Researcher: The target is an Asgard group protein containing an Ssb-like OB fold, a fold known for binding single-stranded DNA.

Its sequence is: MPTNICDIQPNTNVDIKARVLMMQPPRTVRSKQGSPLQVAEAILGDSTGRIPLTLWQKQIYLVKVGNVVEITSAYASSFQGITRITLGRTGRLKVIEDPEFPTLHDLLQEIREEDDD

The starting nanobody is: QVQLVESGGGLVQAGGSLRLSCAASGSISSNNLMGWYRQAPGKERELVAAIFIATGYTYYADSVKGRFTISRDNAKNTVYLQMNSLKPEDTAVYYCAALDLLTLKRYWGQGTQVTVSS

Predicted structure:
């Protein structure tokens, strides 16, 4: 049932299984009302692709680099030509154990032919 | 465009040490990792160590943990691989790489030979 990352379409809700490849440091932004919010982006990967996940507030601390996550009902959107996901109101994230999922090494090892080498 | 220039390879006896350097020119995004891959004769290129530019987080292949250390200069755009306790099986051409984890765009250096003799 999980969607391959390469097949994720903007403006849909998706279920994915992926490994956390990178976590950016949290940063503070302001809501419309001026309240401080913490936000961080993670890069998730599977054997088909990579996608940024935006994490807000305490969501940031649910994961760490190397975790495998199951995410249900995440919202995919497009910004400046890049598809990304967020949990939103409906999304759920669970850290799981999946020994058959590609390892961090496998996903970082993966080298695609470069178009402008 | 990013250009990568490696240095520091050479011949060393088993148990010895070498330090590789990789200087990057051009702009590197915060989504980049920089790191080292190696390729021994007759083998596929394999990831050795990587450092994430935004956070400084490091990754090591199991075969080099505890022996190799990746680091970067705080002035940025240069990464180092300190290789200690070298073994003959570490013999390979070592390539510096920069990879944008989101776009998968990759840049490779020319490679530097490391030869570890018994």
């Amino acid at each position: 049932m999980p969607t391959n990352i390469c097949d994720i379409q903007p403006n849909t809700n998706v279920d994915i299984k992926a490994r956390v490849l990178m976590m950016q440091p949290p940063r503070t932004v302001r809501s419309k009302q001026g309240s401080p919010l913490q936000v961080a982006e993670a890069i998730l990967g599977d054997s088909t692709g990579r996608i940024p996940l935006t994490l807000w507030q305490k969501q940031i601390y649910l994961v760490k680099v190397g975790n495998v996550v199951e995410i249900t009902s995440a919202y995919a959107s497009s910004f400046q030509g890049i598809t990304r996901i967020t949990l939103g109101r409906t999304g759920r994230l669970k850290v799981i154990e999946d020994p058959e999922f590609p390892t961090l090494h496998d996903l970082l090892q993966e080298i695609r032919e470069e178009d402008d080498d | 465009q990013v250009q990568l220039v490696e240095s520091g390879g050479g011949l060393v006896q088993a148990g010895g040490s070498l330090r590789l350097s990789c200087a990057a020119s051009g702009s590197i995004s915060s989504n980049n990792l920089m790191g080292w891959y190696r390729q021994a004769p007759g083998k596929e290129r394999e990831l050795v160590a990587a450092i994430f530019i935004a956070t400084g987080y490091t990754y090591y292949a199991d075969s080099v943990k505890g022996r190799f250390t990746i680091s970067r200069d705080n002035a940025k755009n240069t990464v180092y691989l300190q290789m200690n306790s070298l073994k003959p099986e570490d013999t390979a051409v070592y390539y510096c790489a920069a990879l944008d984890l989101l776009t998968l765009k990759r840049y490779w250096g020319q490679g530097t030979q490391v030869t570890v003799s018994s």

How does it sit on the target?

Modeller: All structures and outcomes here are computed, and none is measured. Numbering runs sequentially along each chain, without an antibody scheme. The binder's L33, Y37, L47, F52 and Y59 gather around a target helix bearing L104, H105, L108 and Q109. In CDR1, S30 and N31 hydrogen-bond to target Q24, while CDR3 lays leucines over target strand residues including M22, I43 and R50.

Researcher: How would Y57L+L104F change the interaction with the target?

Modeller: It likely wouldn't change predicted binding, so the start remains the running best. Binder position 57 loses its contact with target V65, while F104 keeps the leucine's contacts with target R50 and R112 and adds G49. The effects may be small, or may cancel.

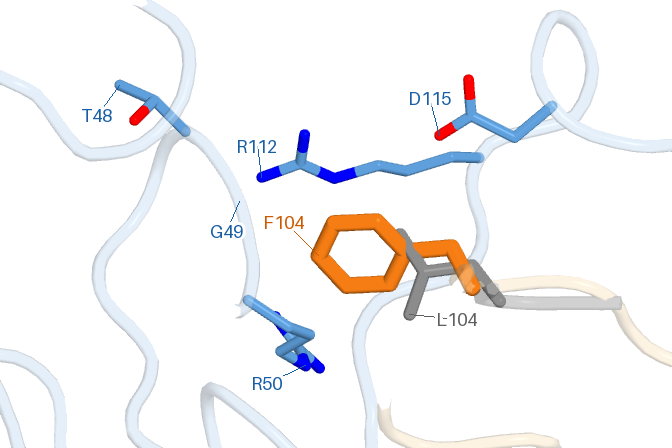
Binder L104F is shown near target G49, R50 and R112, with the old side chain gray, the new one orange and target residues blue. These views use one predicted model apiece and draw its polar contacts as dashes; some don't hold up in repeat predictions, and the text doesn't count them.

Researcher: If the binder carried L33K+Y107V, would its binding get stronger?

Modeller: No, it is predicted to weaken instead. Binder K33 still lies against target L108 and adds a hydrogen bond to its backbone; binder position 107 has no lasting contact either way. Placing a charge beside that leucine may cost more than the bond returns.

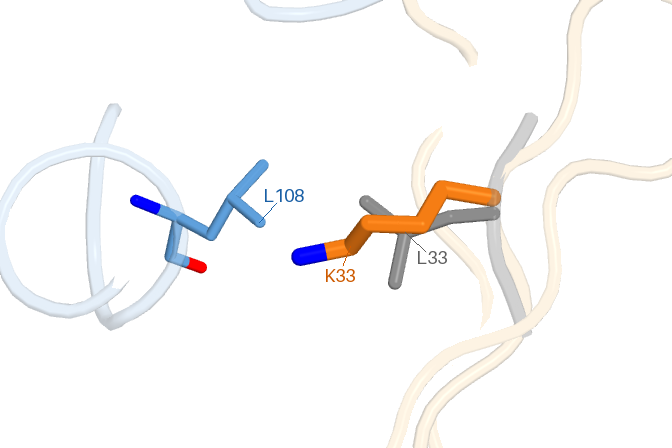
Binder L33K is shown beside target L108.

Researcher: Is binding worse or better with N31D+Y59S?

Modeller: Worse, by prediction. Binder D31 keeps the hydrogen bond to target Q24. Binder Y59 covers target L104, H105 and L108 and hydrogen-bonds to H105, whereas serine only grazes the last two. That lost coverage is the likelier cause.

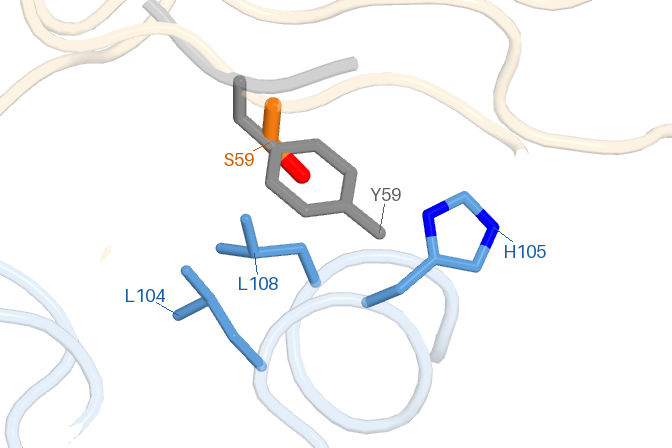
Binder Y59S is shown with target L104, H105 and L108.

Researcher: What would T55S+L104F do to the interaction?

Modeller: Modelled binding stays about the same. Without threonine's methyl group, binder position 55 goes from resting on target Q24 and P25 to brushing M23 and P25. Binder F104 keeps target R50 and trades R112 for G49, again with no evident benefit.

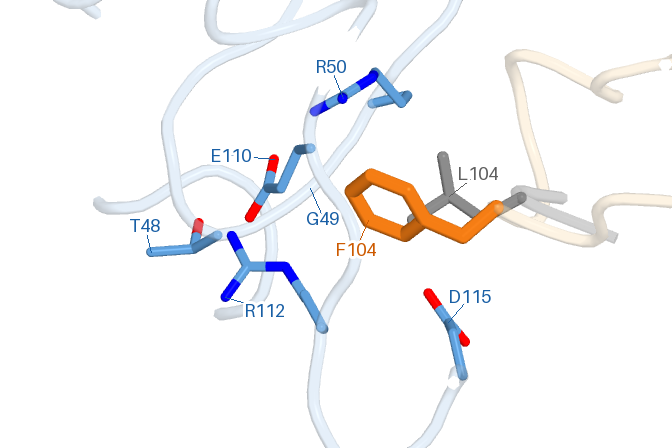
Binder L104F is shown among target G49, R50, E110 and R112.

Researcher: Would L101F+Y107D make binding stronger?

Modeller: No, it is expected to stay about level. Binder F101 meets target M22 and I43 just as leucine does, so this nonpolar patch seems to accept either. Binder position 107 still has no steady partner, and binder L102 loses touch with target P52.

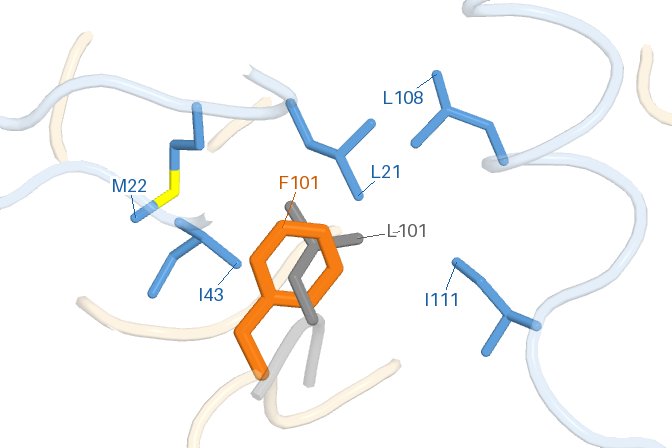
Binder L101F is shown near target M22, I43 and L108.

Researcher: Does L33M+D100N make binding worse or better?

Modeller: Far better, in the prediction, and this mutant becomes the running best. Binder M33 sits against target L108 as leucine does, and position 100 has no stable contact before or after. Elsewhere, binder S30 gains a backbone hydrogen bond to target Q24, while binder R45 and L102 pick up target I111 and R50, respectively. A more flexible side chain or a removed charge might help the loops settle, but neither edit can be credited alone.

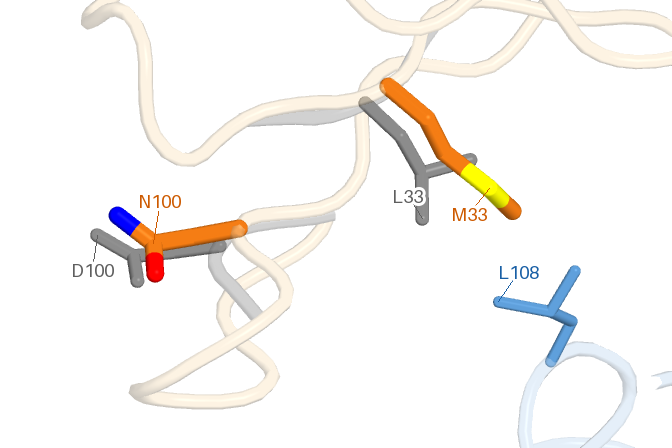
Binder L33M+D100N is shown with target L108.

Researcher: On that background, how would Y59S+L99M change the interaction?

Modeller: It would weaken predicted binding greatly. Serine at binder 59 gives up the hydrogen bond to target H105 and only skims the helix. Binder position 99 hardly reaches target L108 with either side chain. Binder T55 also loses target P25, and new contacts from binder L47 and F52 apparently cannot compensate.

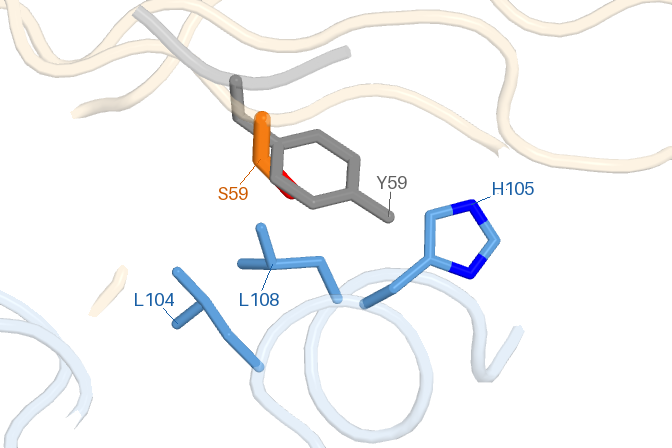
Binder Y59S is shown against target L104, H105 and L108.

Researcher: If the binder carried N31L+Y59R, would it bind more strongly?

Modeller: No, computed binding is far weaker. Leucine's side chain cannot make binder N31's hydrogen bond to target Q24, and arginine replaces the ring lying on target H105 and L108 with a flexible, charged group. The mutant cannot be placed reliably on the target, so its new contacts are unknown.

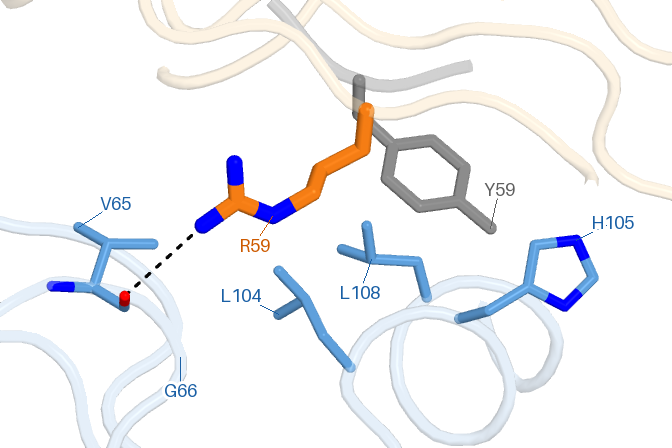
Binder Y59R is shown with target V65, L104, H105 and L108.

Researcher: Is binding worse or better with N32S+Y57A?

Modeller: Better, as modelled, and both edits join the running best. Binder position 32 has no steady contact in either form, and alanine at 57 drops the tyrosine's contact with target V65. That contact looks dispensable, but the contacts don't explain the gain.

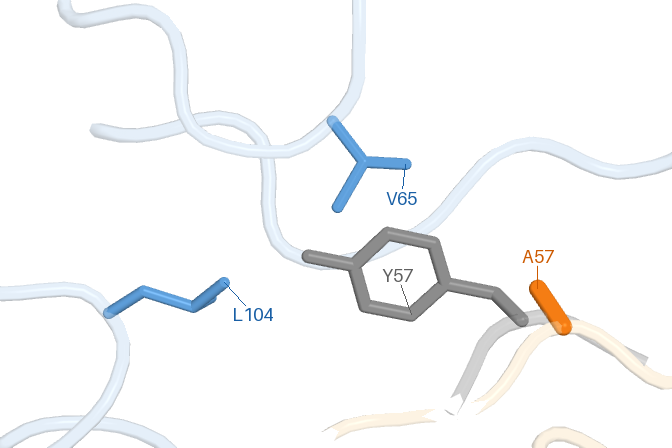
Binder Y57A is shown near target V65 and L104.

Researcher: How would L99H+R106K change the interaction?

Modeller: It is predicted to strengthen it, making this the running best. Where binder L99 only brushes target L108, histidine hydrogen-bonds to that residue's backbone. Binder K106 keeps arginine's bond to the target E110 backbone and exchanges contact with target I111 for a salt bridge to E113. Binder L101 also gains target L108, though binder R45 loses its bond to target Q109. Either new polar interaction could account for the improvement.

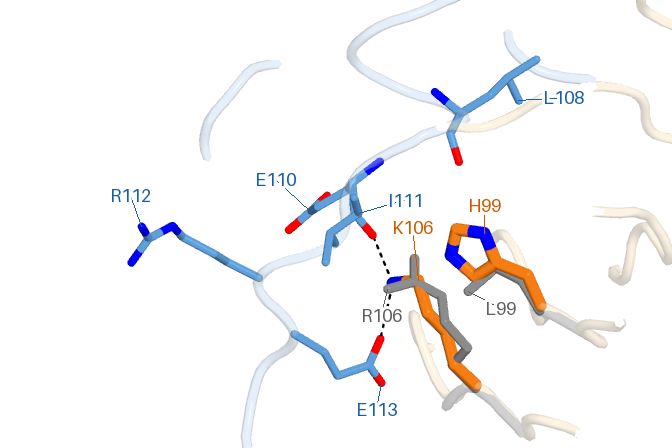
Binder L99H+R106K is shown with target L108, E110, I111 and E113.

Researcher: Would binding get stronger with Y59L+L101E?

Modeller: No, it is expected to weaken sharply. Binder L59 retains only target L104, losing H105 and L108. Binder E101 forms a salt bridge with target R50 but gives up M22 and L108. Both edits strip nonpolar contact from target L108, which the salt bridge probably cannot repay.

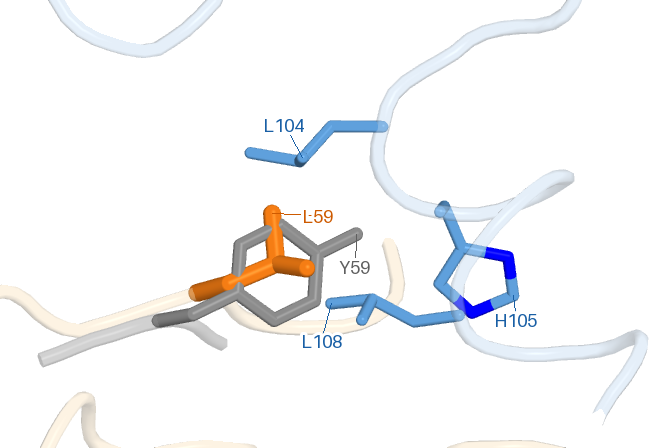
Binder Y59L is shown beside target L104, H105 and L108.

Researcher: Is it worse or better with Y59R+K106Y?

Modeller: Far worse, by prediction. Binder R59 also holds only target L104. Binder Y106 keeps the bond to the target E110 backbone and leans on E110 and I111, but has no charge to pair with E113. Binder H99 loses its hydrogen bond too, so several losses may contribute.

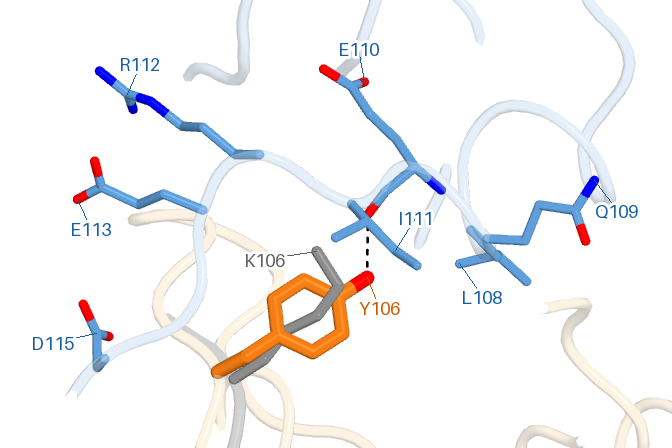
Binder K106Y is shown among target E110, I111 and E113.

Researcher: How would M33K+K105Y affect the interaction?

Modeller: It would weaken modelled binding. Binder K33 again touches target L108 and bonds to its backbone, while binder H99 loses its own bond there. Binder Y105 drops lysine's contact with target D116. Both mutants with lysine at 33 fare worse, suggesting a nonpolar preference, though neither isolates it.

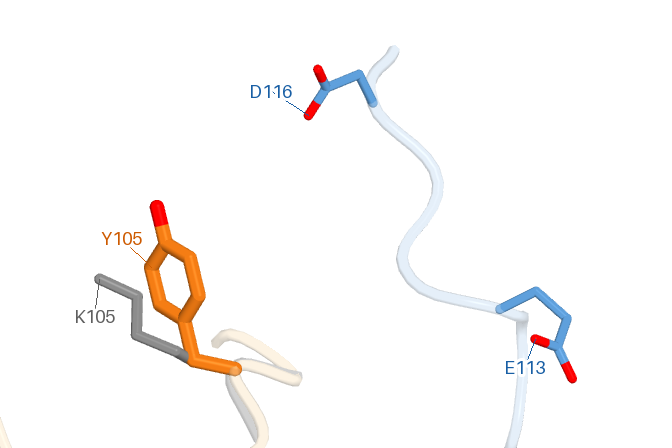
Binder K105Y is shown with target E113 and D116.

Researcher: If the binder carried F52L+A54S, would binding get stronger?

Modeller: No, the prediction is much weaker binding. Binder F52 spans target M22 and L108, linking strand and helix, while the smaller leucine reaches only M22. Binder S54 turns alanine's glancing contacts into a hydrogen bond to the target M23 backbone and packing against Q24. The lost span is the more plausible cause.

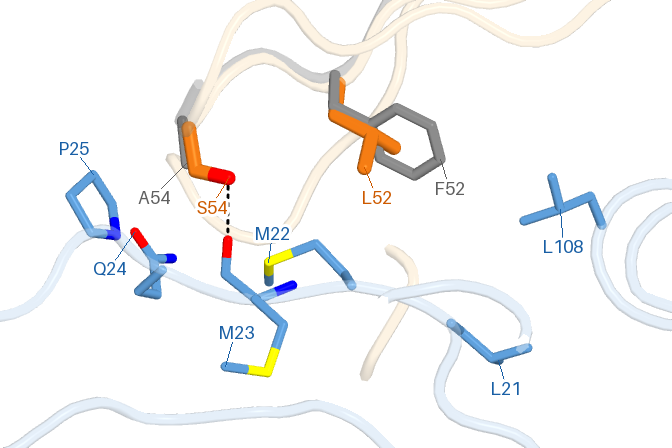
Binder F52L+A54S is shown with target M22, M23, Q24 and L108.

Researcher: Is binding worse or better with F52Y+L101G?

Modeller: Far worse, as computed. Both binder positions leave target M22 and L108: Y52 meets target I43 and P52, and G101 bonds backbone to backbone with target R50. The whole binder shifts, making some new contacts but breaking the bonds from its S30 and N31 to target Q24. The added hydroxyl, the missing leucine side chain or both could drive this.

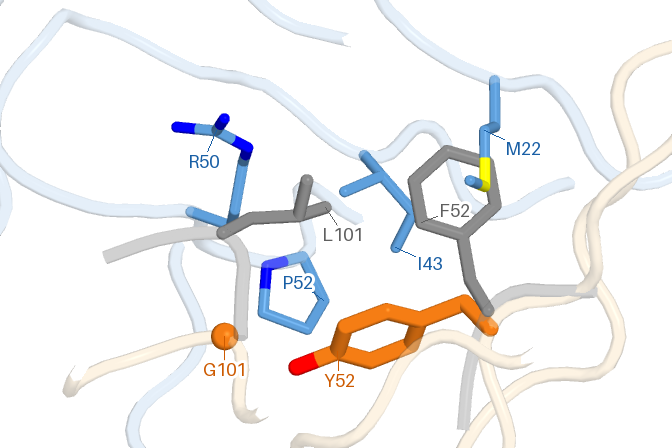
Binder F52Y+L101G is shown near target M22, I43, R50 and P52, with the old binder laid onto the new pose.

Researcher: How would H99F+K106R change the interaction?

Modeller: It is predicted to weaken it, so the running best stands. Phenylalanine at binder 99 lacks histidine's ring nitrogens and loses the bond to the target L108 backbone. Binder R106 bonds to the backbone of target E110 and R112 and touches I111, but the E113 salt bridge is gone. Either loss may matter.

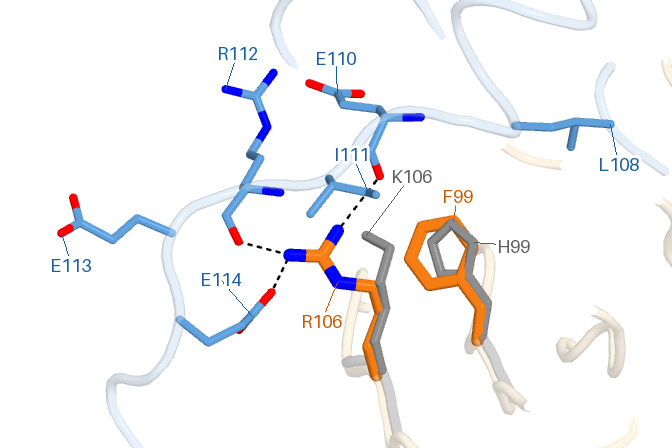
Binder H99F+K106R is shown with target L108, E110, R112 and E113.

Researcher: Which design is best overall?

Modeller: The one carrying N32S+L33M+Y57A+L99H+D100N+R106K. It is predicted to bind far better than the start, with a confidently modelled interface.

Its sequence is: QVQLVESGGGLVQAGGSLRLSCAASGSISSNSMMGWYRQAPGKERELVAAIFIATGATYYADSVKGRFTISRDNAKNTVYLQMNSLKPEDTAVYYCAAHNLLTLKKYWGQGTQVTVSS

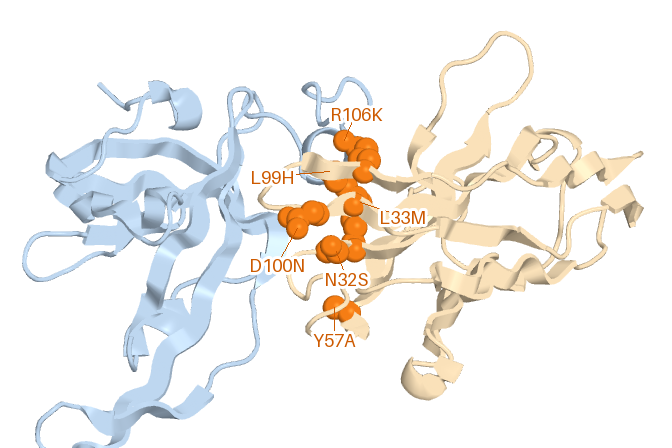
The final complex is shown with the target pale blue, the binder pale orange and side chains that differ from the start as orange spheres.

Researcher: What does this target want from a binder?

Modeller: The predictions favor nonpolar cover around target L108, supplied by binder M33, L47, F52, Y59 and L101. Tyrosine seems to suit binder 59 because it both covers the helix and bonds to target H105. Phenylalanine at binder 52 and a sizeable hydrophobic side chain at 101 extend the cover to target M22.

Around that core, they favor well-placed polar groups: binder S30 and N31 for target Q24, binder Y37 and H99 for the target L108 backbone, and binder K106 for target E113. Binder positions 55, 57 and 104 appear more tolerant, and binder S32, A57 and N100 accompany gains without steady contacts.

They disfavor replacing binder Y59 or F52, putting lysine at 33, or putting glutamate or glycine at 101, even when a new hydrogen bond or salt bridge appears. Because the edits come in pairs, each single-position preference remains an inference.